Mutating a nanobody against Diabrotica thioredoxin

The starting design is a nanobody of 113 residues, modelled against thioredoxin, a small redox protein, from the beetle Diabrotica. Everything said here about structures and binding comes from computation rather than measurement.

Target sequence: MLIEIENKADLQNRLKEAGDSLVILEFIASWCGPCKMIGPKVEQLAKRFQDILFFRIDVDEFEDISLQYEVTSMPTFVFMQNNETLETLIGANSEKLVQAVNTYYSLSD

Starting nanobody: DVQLVESGGGLVQPGGSLRLSCAASESIAEINYLAWYRQGPGEQRELVAVINSNGRAAYADSVKGRFTISRDNAKNMVYLLMSNLRPEDTAVYYCNRVQSDPWGQGTQVTVSS

A model of the two together, with the target as the first chain:
């Protein structure tokens, strides 16, 4: 399930509502070519793994969120569960993204 | 911070089995995610397995079906049971909390014919 985050309060509420769900934060920018290239793969994964919550965050609109997660390069994927970061993937590597999703989805109920 | 000490590594033939142990200096009952990582020569450290407080586990594709992670909160221990070992499993194995520093010394596993 792919959700575009509107602001910091929206992210905090959605993380609270996520419970034990696996959450993947995707940090992107509209000018980011690699972000556009991997975008269809992210959408495909979000459809395939309906129990996984993909939160898309535009770093140019939400600098406070980007600072909190120390994001300096796009795209960045932060894998989380129960407000703990499991792994951070930097860059538009579709194979690594798919491998990480396949690995961590087993932690979901 | 909890200190985690790895042991149980060694030299083993391909197809063999080995159980790694990780002893915690403090209670692990409140630690939600514990994991085994490995690092081969000249390689980056990679996740092998992770286990949450509910006992649910996840595995890297390269070890699925061969490795089993477990935790014993009463003994403050984390284990990695490795079966059907392959030469590519040769690495230093580390136990840690996810996304945490510092790292222990690890335990060497060498799989050689």
């Amino acid at each position: 399930m792919l959700i575009e985050i509107e602001n910091k309060a929206d992210l905090q509420n959605r993380l609270k509502e996520a419970g034990d769900s696996l959450v993947i934060l995707e940090f992107i920018a509209s000018w980011c070519g690699p972000c556009k290239m991997i975008g269809p793969k992210v959408e495909q994964l979000a459809k395939r793994f309906q129990d996984i919550l993909f939160f898309r965050i535009d770093v140019d609109e939400f600098e406070d969120i980007s600072l909190q997660y120390e994001v300096t390069s796009m795209p960045t994927f932060v894998f989380m569960q129960n407000n703990e970061t499991l792994e951070t993937l930097i860059g538009a590597n579709s194979e690594k993204l798919v491998q990480a999703v396949n690995t961590y989805y087993s932690l979901s109920d | 911070d909890v200190q985690l000490v790895e042991s149980g590594g060694g030299l083993v033939q391909p197809g063999g089995s080995l159980r790694l142990s990780c002893a915690a200096s403090e209670s692990i009952a409140e630690i939600n995610y514990l994991a085994w990582y490995r690092q081969g020569p000249g390689e980056q450290r990679e996740l092998v397995a992770v286990i949450n407080s509910n006992g649910r586990a996840a595995y890297a594709d390269s070890v699925k079906g061969r490795f089993t992670i477990s935790r014993d909160n009463a003994k403050n221990m984390v284990y990695l049971l490795m079966s059907n070992l392959r030469p590519e499993d040769t690495a230093v194995y580390y136990c840690n909390r996810v996304q945490s520093d510092p790292w222990g010394q690890g335990t060497q596993v060498t799989v050689s014919s």

Residues are numbered sequentially along each chain, without an antibody scheme. The nanobody sits across the target's C-terminal strands and helix. From CDR1, Y33 hydrogen-bonds to target Q81 and N82 and rests against Q81, E84 and L86. From CDR2, V50, R56 and A58 gather around target L107, while R56 also forms a salt bridge with target D109 and A58 touches target T103. Framework L47 meets target Y104, and Q99 of CDR3 lies on target T85 and L86.

Each candidate is compared with the template, meaning the best design so far. Mutations are always in the nanobody.

Following V50S and R56F, the complex shows greatly impaired predicted binding. In the template, both CDR2 residues touch target L107, and R56 pairs with target D109. The candidate has no reliable placement on the target. Serine offers a leucine less nonpolar surface, and phenylalanine cannot form a salt bridge, so either mutation could be responsible.

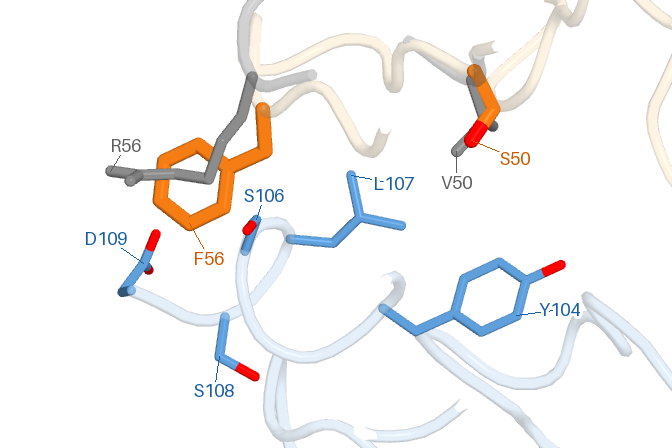
R56F and V50S, overlaid on the template's pose near target Y104, L107 and D109, with old side chains gray, new ones orange and target residues blue. These views use one predicted model apiece and draw its polar contacts as dashes; some don't hold up in repeat predictions, and the text doesn't count them.

Y33K likely disfavors complex formation, and strongly. Tyrosine does two jobs here, hydrogen-bonding to target Q81 and N82 while lying against E84 and L86. With lysine, the model finds no convincing arrangement. A positive charge might seem to suit target E84, but a flexible chain apparently cannot stand in for the ring and its hydroxyl.

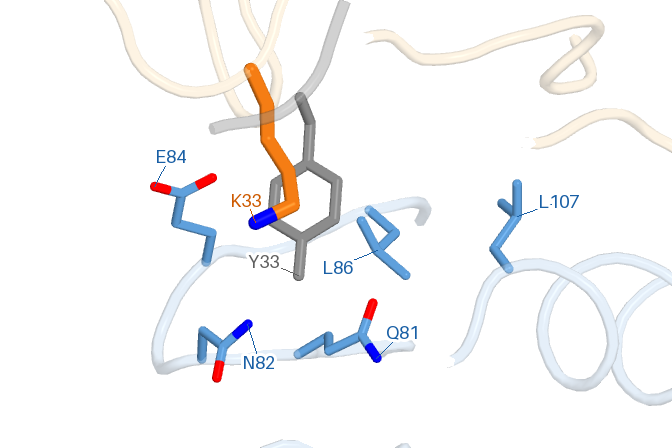
Y33K beside target Q81, N82, E84 and L86.

The predicted outcome of N32D and A57G for engagement of the target is a large loss. N32 only grazes target N82 and E84, and A57 only grazes target S106 and L107, yet the candidate's docking becomes uncertain. Aspartate may repel target E84, or glycine may loosen CDR2.

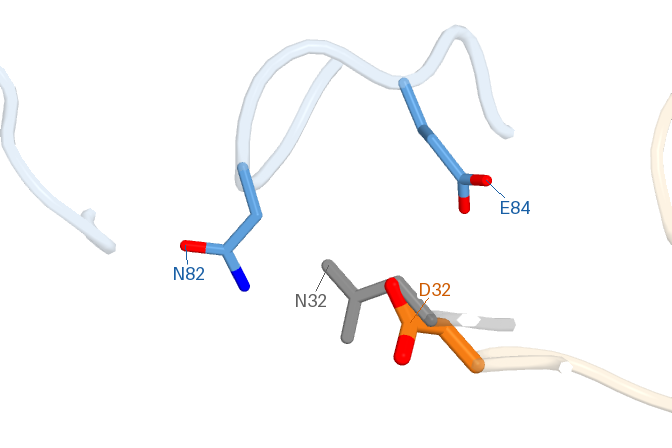
N32D beside target N82 and E84.

The Y33D variant is one to drop, as it is expected to bind far worse. No dependable pose remains. Aspartate is probably too short to span target Q81, N82 and L86 as tyrosine does, and it brings a negative charge near target E84.

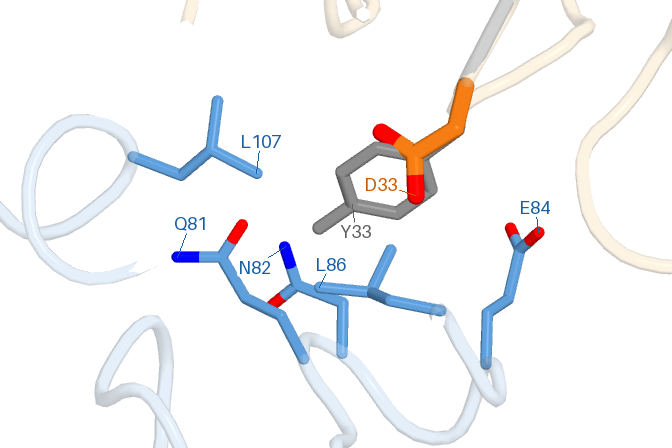
Y33D, overlaid on the template's pose near target Q81, N82, E84 and L86.

In CDR2 and CDR3, R56G and V98T together sharply weaken predicted binding. Glycine removes the side chain that reaches target L107 and D109. Threonine keeps valine's shape but adds a hydroxyl where the nanobody brushes target E84, T85 and L86. The model cannot place this candidate with confidence, and the two effects cannot be separated.

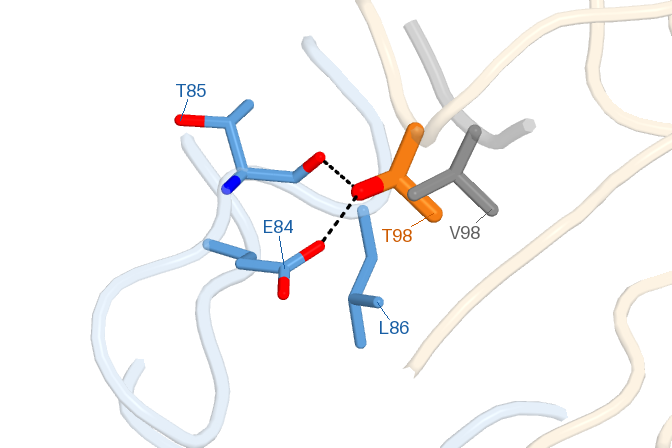
V98T beside target E84, T85 and L86.

Were the nanobody to take on Y33L, R56N and Q99Y, the predicted result would be a severe loss of binding. Leucine cannot make tyrosine's hydrogen bonds to target Q81 and N82, asparagine has no charge for target D109, and the new ring adds bulk by target T85 and L86. No clear binding geometry emerges, and any of the three could contribute.

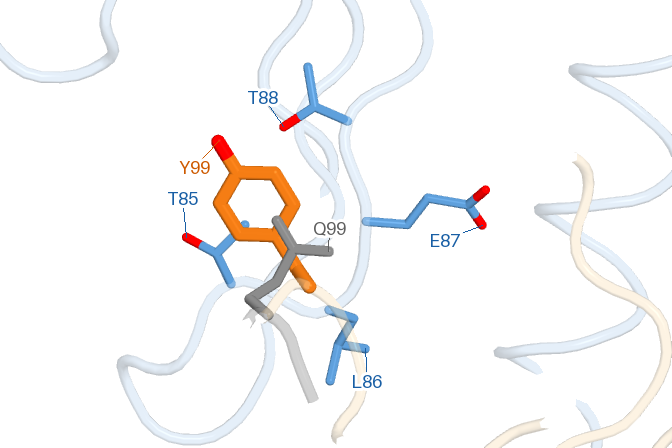
Q99Y beside target T85, L86, E87 and T88.

Following N52S and V98P, the complex shows improved predicted binding. Position 52 in CDR2 has no lasting target contact before or after. At position 98, valine's glancing touch gives way to proline sitting against target L86. The nonpolar ring suits a leucine and may also stiffen CDR3, although N52S could help indirectly. Both mutations enter the template, in which N32 now hydrogen-bonds to target E84, Y33 also reaches target L107, and R56 bonds to the backbone of target S106 and S108.

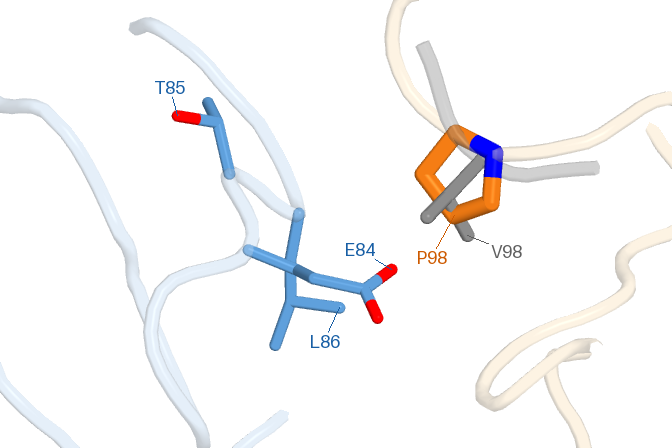
V98P beside target E84, T85 and L86.

N32Y with A58S likely disfavors complex formation by a wide margin. The first swaps the small amide bonded to target E84 for a bulky ring. The second adds a hydroxyl where alanine meets target T103 and L107. Crowding at either site could explain why the candidate lacks a trustworthy pose.

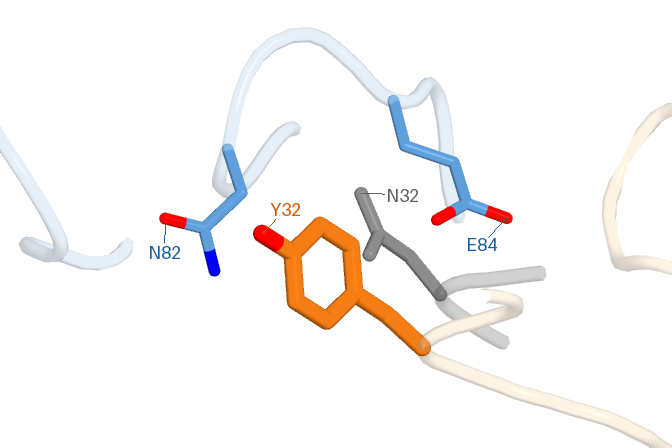
N32Y beside target N82 and E84.

For engagement of the target, the computed outcome of Y33E is a large loss. Tyrosine's bonds to target Q81 and N82 and its contacts with L86 and L107 give way to an unresolved complex. Glutamate reaches farther than aspartate but fares poorly too. Since lysine also loses, the missing tyrosine is a better common explanation than the sign of the charge.

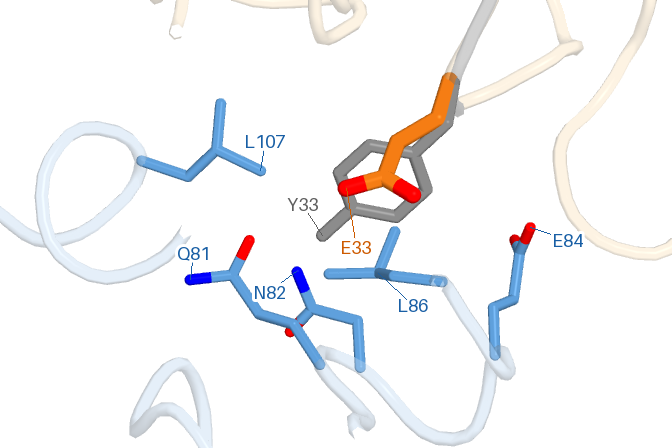
Y33E, overlaid on the template's pose near target Q81, N82, E84, L86 and L107.

The variant with N32D, Y33L and R56T is dropped, with far worse predicted binding. It disturbs three sets of hydrogen bonds: N32 to target E84, Y33 to target Q81 and N82, and R56 to the backbone of the target's tail. Threonine also forfeits the salt bridge. The model settles on no position, so individual effects stay hidden.

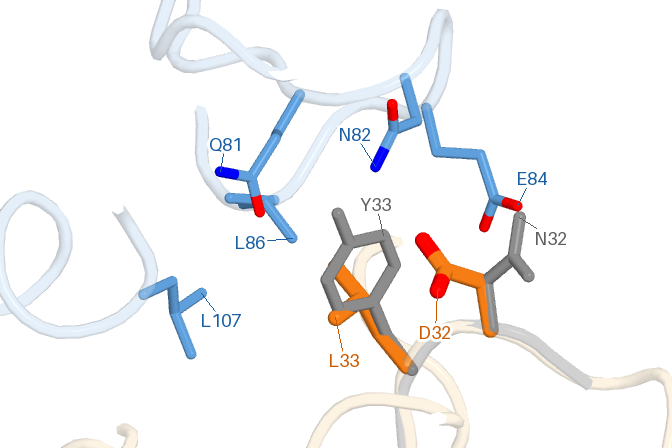
Y33L and N32D, overlaid on the template's pose near target Q81, N82, E84 and L86.

In CDR1 and CDR2, Y33N and R56H greatly weaken modelled binding. Here the new contacts can be read. N33 touches only target L86, losing the bonds to Q81 and N82. H56 touches target D109 and bonds to its backbone, but gives up the salt bridge, the contact with L107 and the bonds to S106 and S108. Nanobody A58 also leaves target T103. Both replacements can hydrogen-bond, so their shorter reach may be the problem.

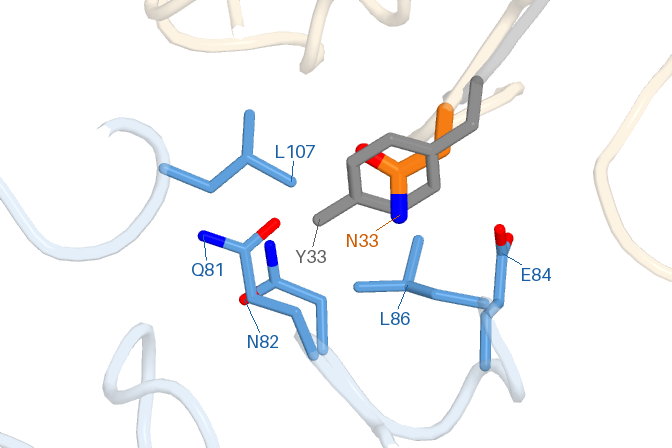
Y33N beside target Q81, N82, E84, L86 and L107.

Were the nanobody to adopt N32V, R56E and Y59P, a steep loss of binding would be expected. Valine cannot keep the side-chain bond to target E84, and glutamate puts a like charge by target D109. Proline constrains the backbone where Y59 skims target T103. Each is a plausible reason that no credible complex is found.

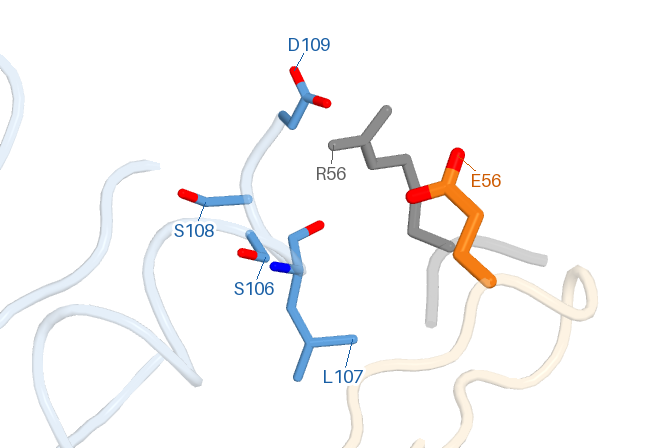
R56E beside target S106, L107, S108 and D109.

Following P98M, the complex shows heavily impaired predicted binding. Proline's contact with target L86 is replaced by an uncertain pose. Methionine is also nonpolar, so hydrophobicity alone seems insufficient. Proline's compact shape or its hold on the backbone probably matters.

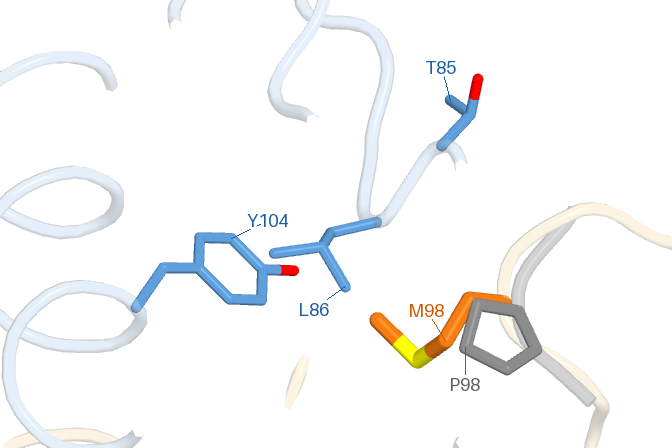
P98M with target T85, L86 and Y104.

Q99I likely disfavors complex formation to a large degree. In the template, the nanobody's glutamine touches target T85, whereas isoleucine touches T85, L86 and E87. These contacts do not explain the result, and they show that touching more of the target need not improve a design.

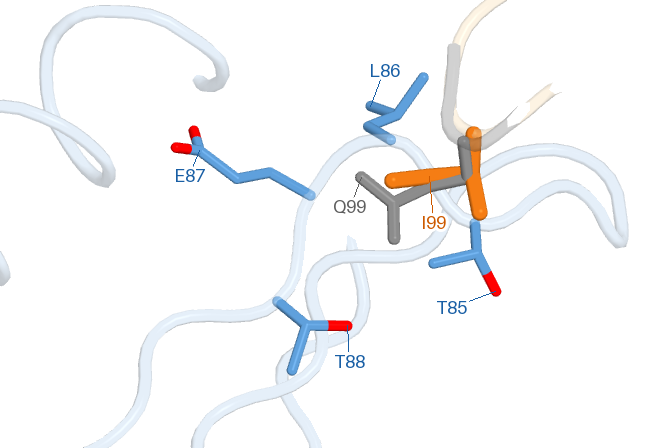
Q99I beside target T85, L86, E87 and T88.

The predicted outcome of A58G for engagement of the target is an improvement. Alanine presses on target T103 and L107, while glycine only brushes T103, S106 and L107. The gains appear nearby: nanobody V50 now meets target Y104, and the backbone of nanobody Y59 hydrogen-bonds to target T103. Removing a methyl group may let this stretch settle closer to the helix. A58G joins the template.

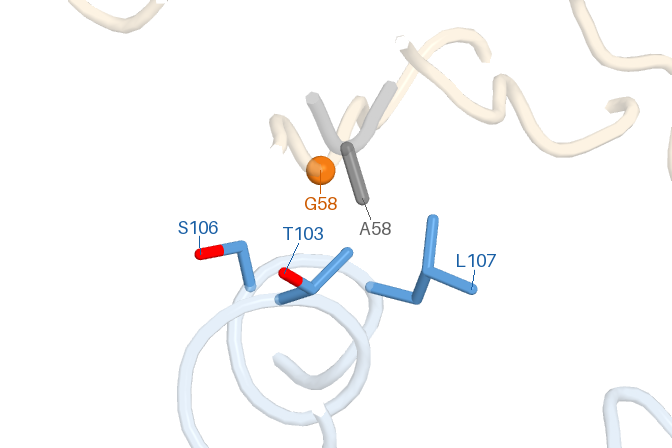
A58G beside target T103, S106 and L107.

The variant with G55N, S100A and D101T is a keeper, predicted to bind better. None of these positions, the first in CDR2 and the others in CDR3, holds a steady target contact before or after, and nanobody R56 loses some contact with target S108. The contacts do not account for the gain. Loop shape or the removal of a negative charge might, but no single mutation can be credited. All three are carried forward.

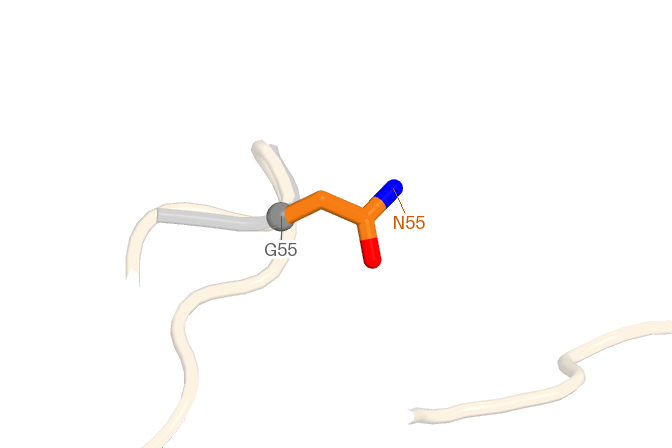
G55N, with no target residue near enough to be drawn.

This candidate is the best overall, carrying N52S, G55N, A58G, V98P, S100A and D101T. Its predicted binding is far better than the starting design's, and its interface is modelled with confidence.

Final nanobody: DVQLVESGGGLVQPGGSLRLSCAASESIAEINYLAWYRQGPGEQRELVAVISSNNRAGYADSVKGRFTISRDNAKNMVYLLMSNLRPEDTAVYYCNRPQATPWGQGTQVTVSS

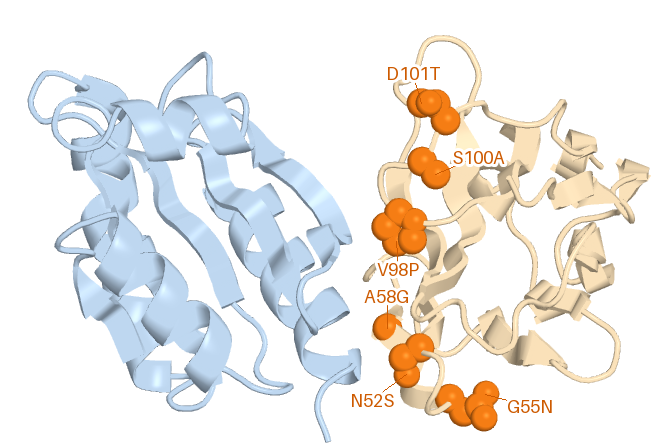
The whole final complex, with the target pale blue, the nanobody pale orange and side chains that differ from the start as orange spheres.

The predictions favor a binder that covers the target's nonpolar L86, Y104 and L107 and hydrogen-bonds around their edges. The clearest preference is for tyrosine at nanobody position 33, bonding to target Q81 and N82 while reaching L86 and L107. Position 98 favors proline against target L86, and position 99 favors glutamine over isoleucine beside target T85. Along the helix, nanobody L47 and V50 supply nonpolar contact, and glycine at 58 appears to make room for the backbone bond from Y59 to target T103.

The predictions also support keeping nanobody N32, bonded to target E84, and R56, though neither is ever mutated alone. In the final model R56 lies on target L107 and bonds to the backbone of S108, with no salt bridge among its contacts, so its reach may matter as much as its charge. The changes the predictions advise against are charged residues at 33, methionine at 98, isoleucine at 99 and, more tentatively, acidic residues facing target E84 or D109.